The target was 7-carboxy-7-deazaguanine synthase (QueE) from Hyperthermus butylicus, an enzyme of the pathway that makes modified deazaguanine bases. The site was a patch of loops and neighboring helices that offered a mix of hydrophobic side chains, charged groups and exposed backbone.

Target sequence: MSRSARRKTSALNTVLRVVEVFASIQGEGPFTGTYSVFVRLAGCNLRCPFCDTRYAWSLEAGKPLGVEELVEEIARYEPSLVVITGGEPLLQRHPLNSLVEGLESLGLRVQLETNGILPAPARDEQLWRVYHVVSPKDVPVRVPGAKLHPSWVDYARATGRAWFKFLVANEQHVREVAEYVAKLGIPRSRVYIMPLTPEKLDMKELLELHSRIASLAVKWRLNFSPRLHLLVQLP

Starting minibinder, 84 residues: SPEDVIEEINETIEEVWELVAKALEAQRRGKLEKAERYQREALELMRKAAELARRIGHEEGEREIRSEIEVIENLIEIIRKARR

Predicted complex (target, then binder):
């Protein structure tokens, strides 16, 4: 077979374990408000008590889908952004790089969501070229074993394609984030604080929490991330 | 003390994910035998972390660690199927 035919055959045999694919609005971080297709990959290397996607924790929660089939499905939505999330997408690193290659070949813009425990992309990975929103879970929420890999700070400096997003409930949490990012050398322009939302908030409480955290973001000169999809009741 | 054991658990888990990272890189390079060896080493360490949590009576921590063991076991199975 020709080199081109062998590459197409290999990509057809690459499989991702996928929990769900759906269209919505990116509700968080630097791309808030963008018409997006979400690809939720199965498997996670954390068990956060505040996780709202616990159904994605097991790799067995995912349906095996071929990468080329998945690219075609995503493309039919005509997204402005493809958001790869999960669980922890980097657990499926090899086929994920193949998915990114396929999406990039169609000119689709890609953002990865990660807890940052596994290393940042290497220069020879397709993931090197996409955007990353890194959500460390060691500060302030102190999930055990959730240490941010130091390569993410180096990657952010080298490429300008990574941002850091932290769940906070109060000003003490914001202080801890500020100290943490200063220690790591992460500039404020790359830092988002986002409301840590309990499971049972009514809309009034949700708005009040957003107002408090947004005011703290202004006070501490950090970026604010809403949870916009919750405010507008989208998935 | 329990705090010393908790610190050892966290350090062990950090090493687990470093080994998993090495396994994923080996897998990306097509070195599946090496990838499986790294994952099996990661699995052994994660089992050690679970036992440490059990020893100090940290029931929720032990449950969470054993759930992560399942993830590593599935990663090994993916490699084994690729090796035939």
């Amino acid at each position: 077979m020709s080199r081109s035919a062998r590459r197409k055959t290999s990509a057809l045999n690459t499989v991702l374990r996928v929990v769900e694919v759906f269209a919505s609005i990116q509700g968080e971080g630097p791309f808030t408000g963008t018409y997006s297709v979400f690809v939720r990959l199965a498997g996670c290397n954390l068990r956060c008590p505040f996780c709202d996607t616990r159904y994605a924790w097991s790799l067995e929660a995912g349906k095996p889908l071929g990468v080329e089939e998945l690219v075609e499905e995503i493309a039919r939505y005509e997204p402005s952004l493809v958001v790869i999330t999960g669980g922890e997408p980097l657990l499926q690193r090899h086929p994920l790089n193949s998915l990114v290659e396929g999406l990039e070949s169609l000119g689709l813009r890609v953002q990865l969501e990660t807890n940052g425990i596994l290393p940042a992309p290497a220069r020879d990975e397709q993931l090197w070229r996409v955007y990353h929103v890194v959500s460390p879970k060691d500060v302030p929420v102190r999930v055990p074993g959730a240490k941010l890999h130091p390569s993410w700070v180096d990657y952010a400096r080298a490429t300008g394609r990574a941002w850091f997003k932290f769940l906070v409930a109060n000003e003490q949490h914001v202080r801890e984030v500020a100290e943490y990012v200063a220690k790591l050398g992460i500039p404020r322009s790359r830092v988002y604080i986002m409301p840590l939302t309990p499971e049972k908030l009514d809309m009034k409480e949700l708005l009040e929490l957003h107002s408090r955290i947004a005011s703290l973001a202004v006070k501490w000169r950090l970026n604010f991330s809403p949870r916009l999809h919750l405010l507008v009741q989208l998935p | 003390s329990p705090e010393d054991v908790i610190e050892e658990i966290n350090e062990t888990i950090e090493e687990v994910w470093e080994l998993v990272a090495k396994a994923l890189e080996a897998q990306r390079r097509g070195k599946l035998e090496k990838a499986e060896r790294y994952q099996r080493e990661a699995l052994e360490l994660m089992r050690k972390a679970a036992e440490l949590a059990r020893r100090i009576g940290h029931e929720e921590g032990e449950r969470e660690i054993r759930s992560e063991i399942e993830v590593i076991e599935n990663l090994i199975e993916i490699i084994r199927k690729a090796r035939r």

All structures and binding effects described here came from a structure prediction model, and none was measured in a laboratory.

The starting binder met the site with helices 1 and 3. Along helix 1, its Glu14 lay against target Lys147, its Trp17 against Asn45 and Ile117, its Ala21 against Pro119 and its Leu24 against Leu91, while its Arg28 and Arg29 formed salt bridges with Asp124. On helix 3, binder Glu64, Ser67 and Glu68 gathered around target Arg47, and binder Asn74 and Leu75 rested on target Leu59. Each step changed the incumbent, meaning the best design so far.

Step 1 made the replacement p.Glu14Trp, and computed binding went down sharply. The glutamate on helix 1 had leaned on target Lys147, a natural neighbor for an acid. With tryptophan, the model could not place the binder reliably. Lost charge or added bulk may have mattered, but there were no dependable new contacts to examine.

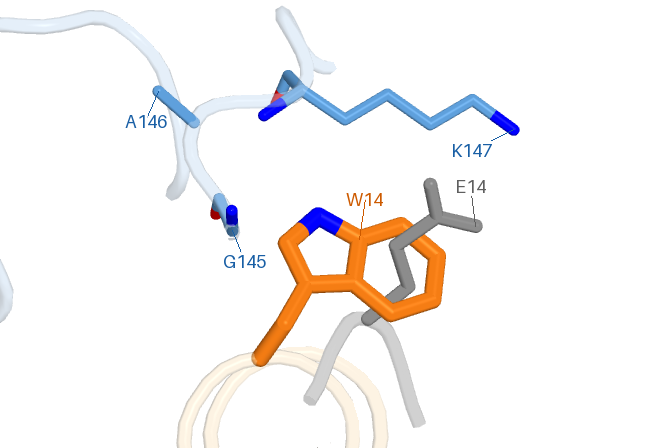
The replacement p.Glu14Trp, with the old side chain in gray, the new one in orange, and target Gly145, Ala146 and Lys147 in blue. Dashes in these pictures mark polar contacts in a single prediction; the text goes by what most predictions agree on, which may be fewer bonds.

Step 2, p.Ile13Met/p.Trp17Phe, ranked far lower than the starting design. Binder Ile13 had only grazed target Gly145, whereas Trp17 had covered target Asn45 and Ile117. The variant had no convincing bound arrangement. Phenylalanine has a smaller ring than tryptophan and cannot donate a hydrogen bond, which made it a plausible culprit, though its effect could not be separated from the methionine's.

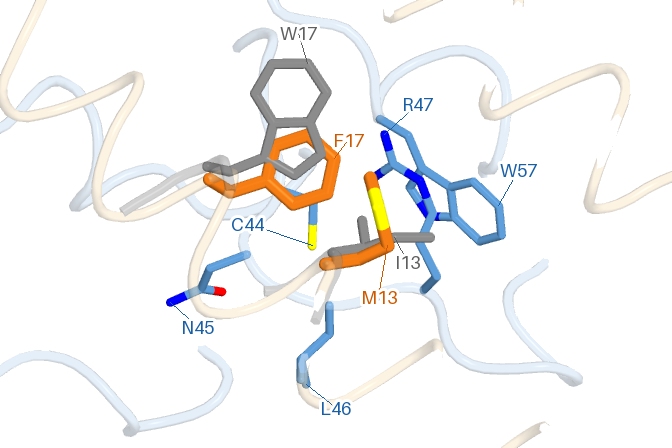
The pair p.Ile13Met/p.Trp17Phe, with the old binder overlaid on the new pose and target Cys44, Asn45, Leu46, Arg47 and Trp57 drawn.

In step 3, p.Ile13Leu/p.Gly61Leu was slightly superior by the score. Binder Leu13 settled against target Pro144 and Gly145, and Leu61 reached Pro144 from helix 3, where glycine had made no steady contact. A proline ring offers a nonpolar surface that suits leucine, so either replacement could have helped. Elsewhere, binder Asn10 gained a hydrogen bond to the target's Gly145 backbone, binder Glu18 gained one to target His149, and binder Lys81 no longer sat near the like charge of target Arg17. This design became the incumbent.

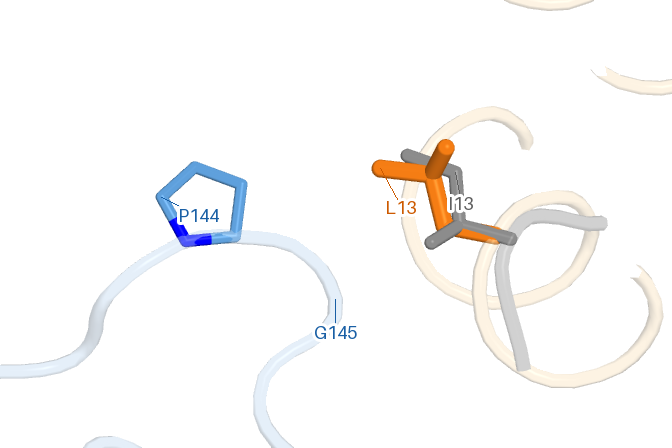
The replacement p.Ile13Leu beside target Pro144 and Gly145.

Step 4 tried p.Trp17Ala, which was far inferior to the incumbent by the score. Alanine left only a methyl group where the indole ring had spanned target Asn45 and Ile117, and no trustworthy complex emerged. Because this replacement came alone, it pointed to the broad ring as an important support for the interface.

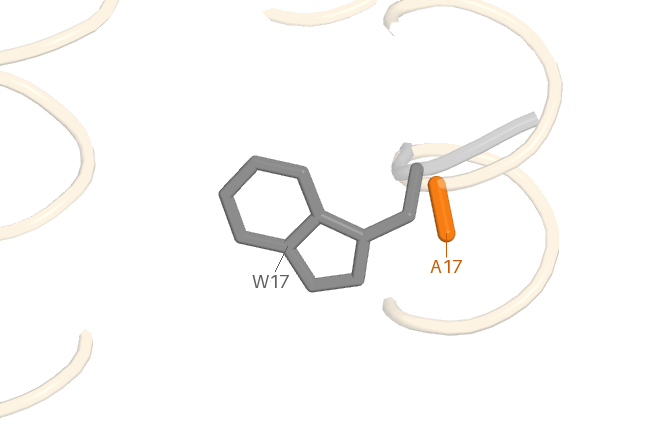
The replacement p.Trp17Ala, with the old binder superimposed on the new pose and no target residue near enough to draw.

With p.Glu14Asp in step 5, computed binding fell steeply. Aspartate kept the negative charge of the glutamate that had touched target Lys147, yet the binder's placement became uncertain. Since aspartate is one methylene shorter, charge alone seemed insufficient in this design. Reach may have counted, as may aspartate's weaker tendency to form a helix.

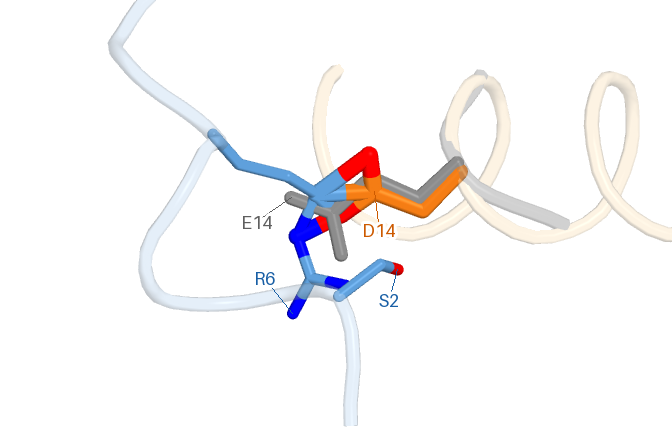
The replacement p.Glu14Asp, with the old binder overlaid on the new pose and target Ser2 and Arg6 drawn.

Step 6 introduced p.Leu75Val, and the design ranked much lower. The leucine on helix 3 had made a hydrophobic contact with target Leu59, while the valine variant could not be positioned with confidence. Valine is also nonpolar, but it is shorter and branches next to the backbone, so it may have fallen short of Leu59 or suited the helix less well.

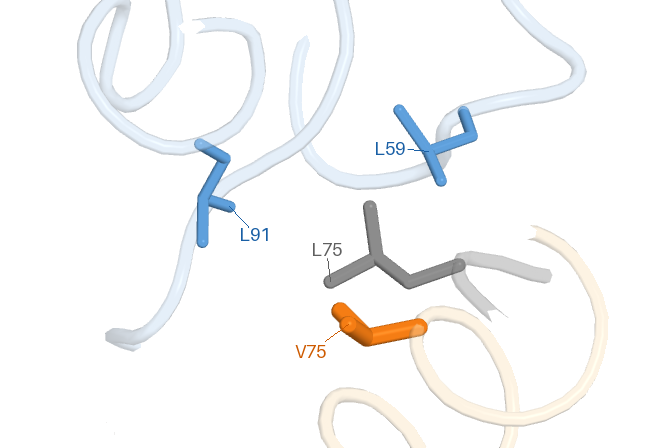
The replacement p.Leu75Val with target Leu59 and Leu91.

Step 7 was p.Glu68Tyr, and computed binding went up. Like the glutamate before it, this helix 3 tyrosine lay along target Asn45, Leu46 and Arg47 and hydrogen-bonded to the Arg47 backbone. The unchanged partners did not explain the gain, although an aromatic ring might cover that loop more fully. Binder Trp17 also gained a hydrogen bond to the target's Asn45 backbone and binder Glu14 met target Gly145, while binder Glu18 lost its bond to target His149. Tyr68 was carried forward with the leucines from step 3.

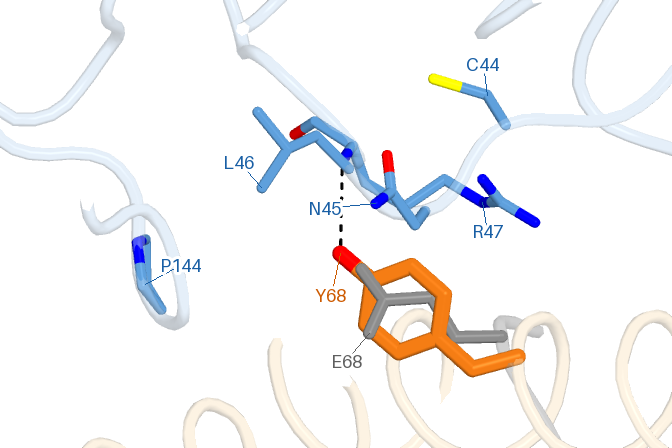
The replacement p.Glu68Tyr among target Cys44, Asn45, Leu46, Arg47 and Pro144.

In step 8, p.Leu13Phe/p.Val20Tyr/p.Glu70Ile proved greatly inferior by the score. Binder Leu13 had fitted against target Pro144 and Gly145, and Val20 had just brushed target Leu91 and Leu118. On helix 3, Glu70 had hydrogen-bonded to target Ser58 while sitting near the like charge of target Glu60. The model found no reliable docking for the variant. The larger rings may have crowded the face of helix 1, but no single replacement could be blamed.

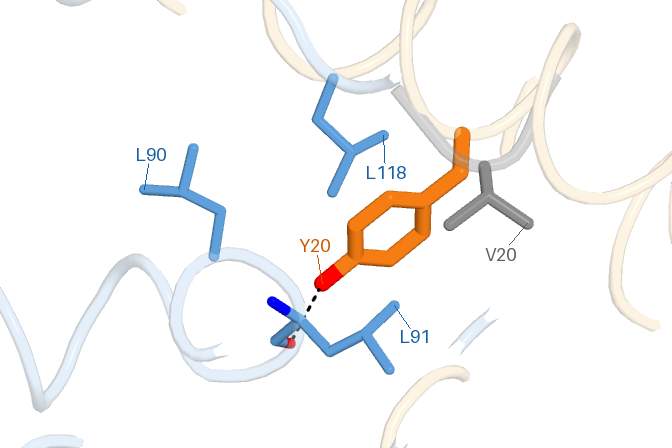
The replacement p.Val20Tyr with target Leu90, Leu91 and Leu118.

Step 9 combined p.Asn10His/p.Glu14Asp/p.Tyr68Gln and ranked slightly lower, leaving the incumbent in place. Binder His10 touched target Pro144 but gave up the hydrogen bond to Gly145, and binder Asp14 kept target Lys147 while losing Gly145. Binder Gln68 still met target Arg47 and now bonded to the Asn45 backbone, though it covered less of that loop than tyrosine had. Binder Trp17 traded its bond to target Asn45 for contact with Gly145, and binder Glu70 lost its bond to target Ser58. Asp14, so costly in step 5, was largely tolerated here, which suggested that its effect depended on the surrounding sequence.

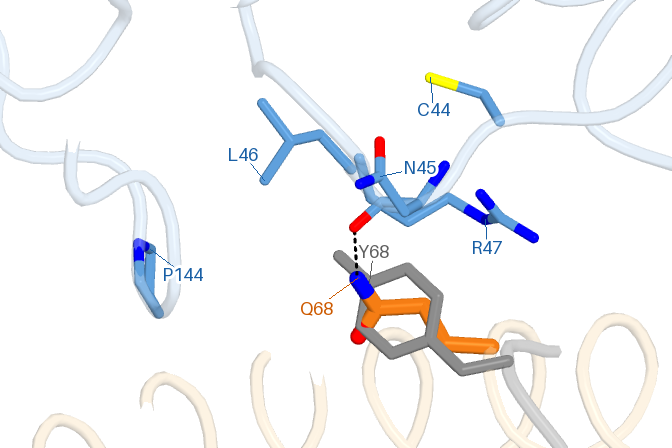
The replacement p.Tyr68Gln beside target Cys44, Asn45, Leu46, Arg47 and Pro144.

Step 10, p.Leu24Glu, sent computed binding far down. The helix 1 leucine had nestled against target Leu91 and Leu118, and with glutamate there was no credible bound structure. Burying a carboxylate among leucines strips away its water without supplying a polar partner, a likely reason for the drop.

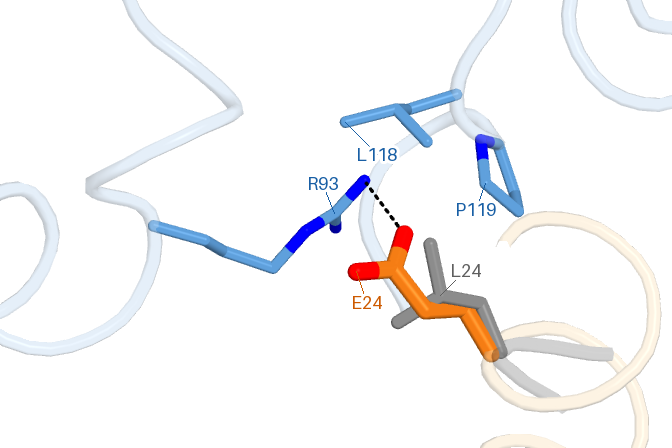
The replacement p.Leu24Glu, with the old binder superimposed on the new pose and target Arg93, Leu118 and Pro119 drawn.

In step 11, p.Val71Lys ranked far below the incumbent. The valine on helix 3 had made only glancing contact with target Cys44, Arg47, Trp57, Leu59 and Leu91, yet lysine left the model unsure where the binder belonged. A long, charged side chain probably suited this mostly nonpolar hollow poorly, especially with the positive Arg47 at its edge.

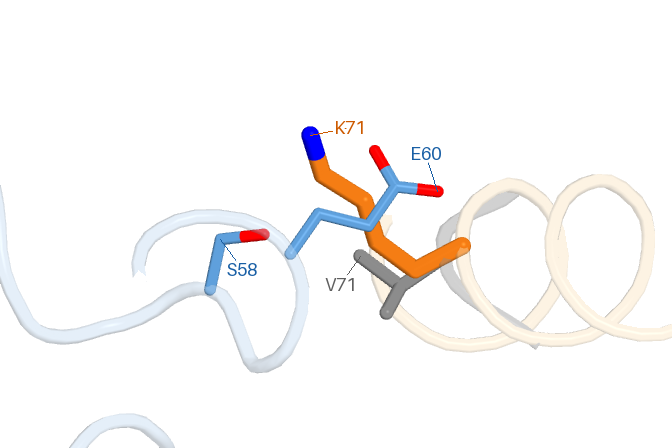
The replacement p.Val71Lys, with the old binder overlaid on the new pose and target Ser58 and Glu60 drawn.

Step 12 brought p.Trp17Tyr/p.Leu24Phe/p.Ser67Glu, a combination far inferior by the score. It altered the tryptophan on target Asn45 and Ile117, the leucine on target Leu91 and Leu118, and the serine that hydrogen-bonded to target Arg47. No dependable interface remained to inspect. The result agreed with the earlier losses of binder Trp17, but the other replacements could also have contributed.

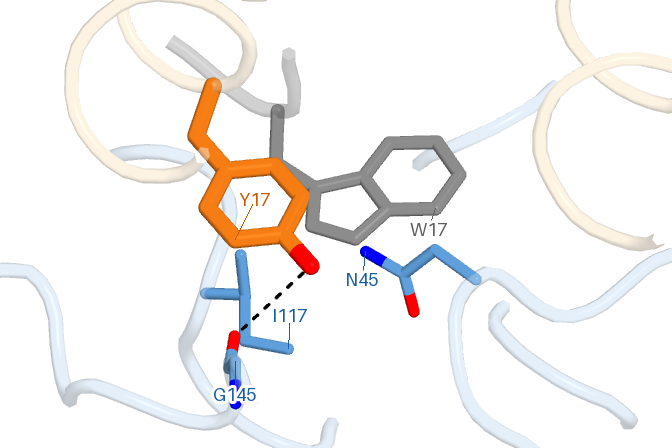
The replacement p.Trp17Tyr with target Asn45, Ile117 and Gly145.

Step 13 made p.Asn10Ser/p.Gln27Glu/p.Ser67Asp/p.Asn74Arg, and the design ranked higher. On helix 3, Asp67 formed a salt bridge with target Arg47 where serine had offered a hydrogen bond. Binder Arg74 kept the contact with target Leu59 and added a salt bridge to target Glu60, while binder Glu70 lost both its unfavorable closeness to Glu60 and its bond to target Ser58. On helix 1, Ser10 preserved the bond to the target's Gly145 backbone and also touched Pro144, whereas Glu27 made lighter contact with target His94 than glutamine had. Better charge pairing was a reasonable explanation, although no replacement was tested alone. All four passed into the incumbent.

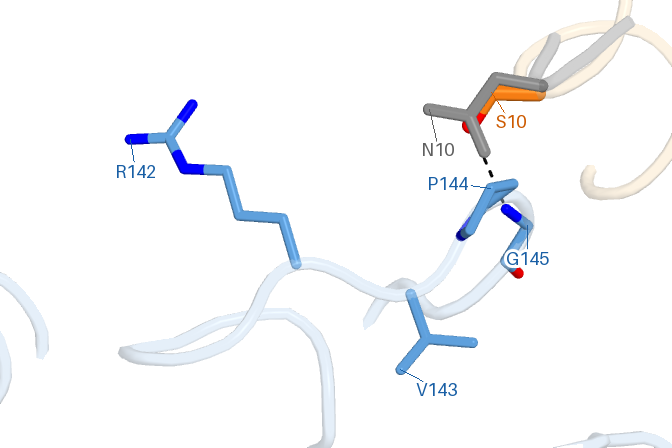
The replacement p.Asn10Ser beside target Arg142, Val143, Pro144 and Gly145.

With p.Val71Met in step 14, computed binding was essentially unchanged. Methionine pressed against target Cys44, Leu59 and Leu91, which valine had only skimmed, and binder Glu14 gained a salt bridge to target Arg142. However, binder Leu61, Asp67 and Arg74 lost their close packing against target Pro144, Arg47 and Leu59, respectively. The gains and losses may have cancelled, and the incumbent kept its valine.

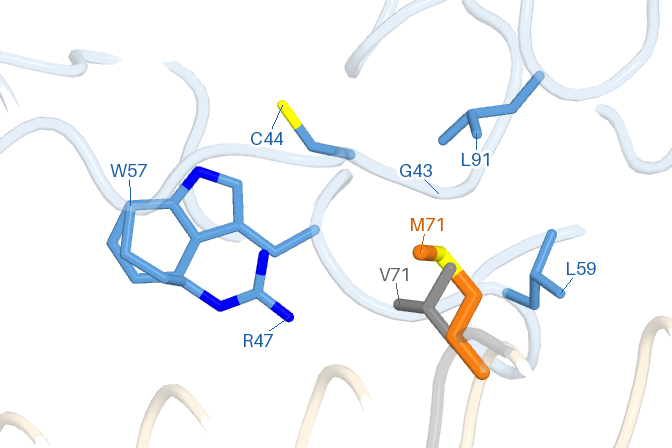
The replacement p.Val71Met among target Gly43, Cys44, Arg47, Trp57, Leu59 and Leu91.

The best design overall was the one from step 13, which differed from the start by p.Asn10Ser/p.Ile13Leu/p.Gln27Glu/p.Gly61Leu/p.Ser67Asp/p.Glu68Tyr/p.Asn74Arg. It ranked far higher than the starting binder, and its interface was predicted with confidence.

Final sequence: SPEDVIEEISETLEEVWELVAKALEAERRGKLEKAERYQREALELMRKAAELARRIGHEELEREIRDYIEVIERLIEIIRKARR

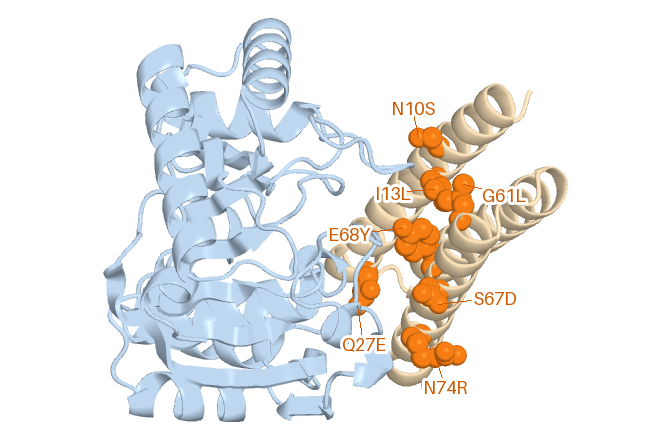
The whole final complex, with the target in pale blue, the binder in pale orange and the side chains that differ from the start as orange spheres.

For this target, the predictions favored a binder with a hydrophobic center: Trp17 on target Asn45 and Ile117, Leu24 on target Leu91 and Leu118, and Leu75 on target Leu59. They preferred tyrosine to glutamate at binder position 68, along the target loop from Asn45 to Arg47. Glutamate was the safest choice at position 14, beside target Lys147, and position 71 accepted nonpolar valine or methionine.

Around that center, with evidence from combined replacements only, the predictions favored binder leucines at 13 and 61 against target Pro144, and a small hydrogen-bonding residue at 10 for the target's Gly145 backbone. They also favored complementary charges, with binder Asp67 facing target Arg47 and binder Arg74 facing target Glu60. Binder Arg28 and Arg29 paired with the target's acidic Asp124 and Glu125 patch, though they were never varied. The changes to avoid, by these predictions, were shrinking binder Trp17 or Leu75, placing tryptophan at 14, and putting a charge into the nonpolar surroundings of 24 or 71.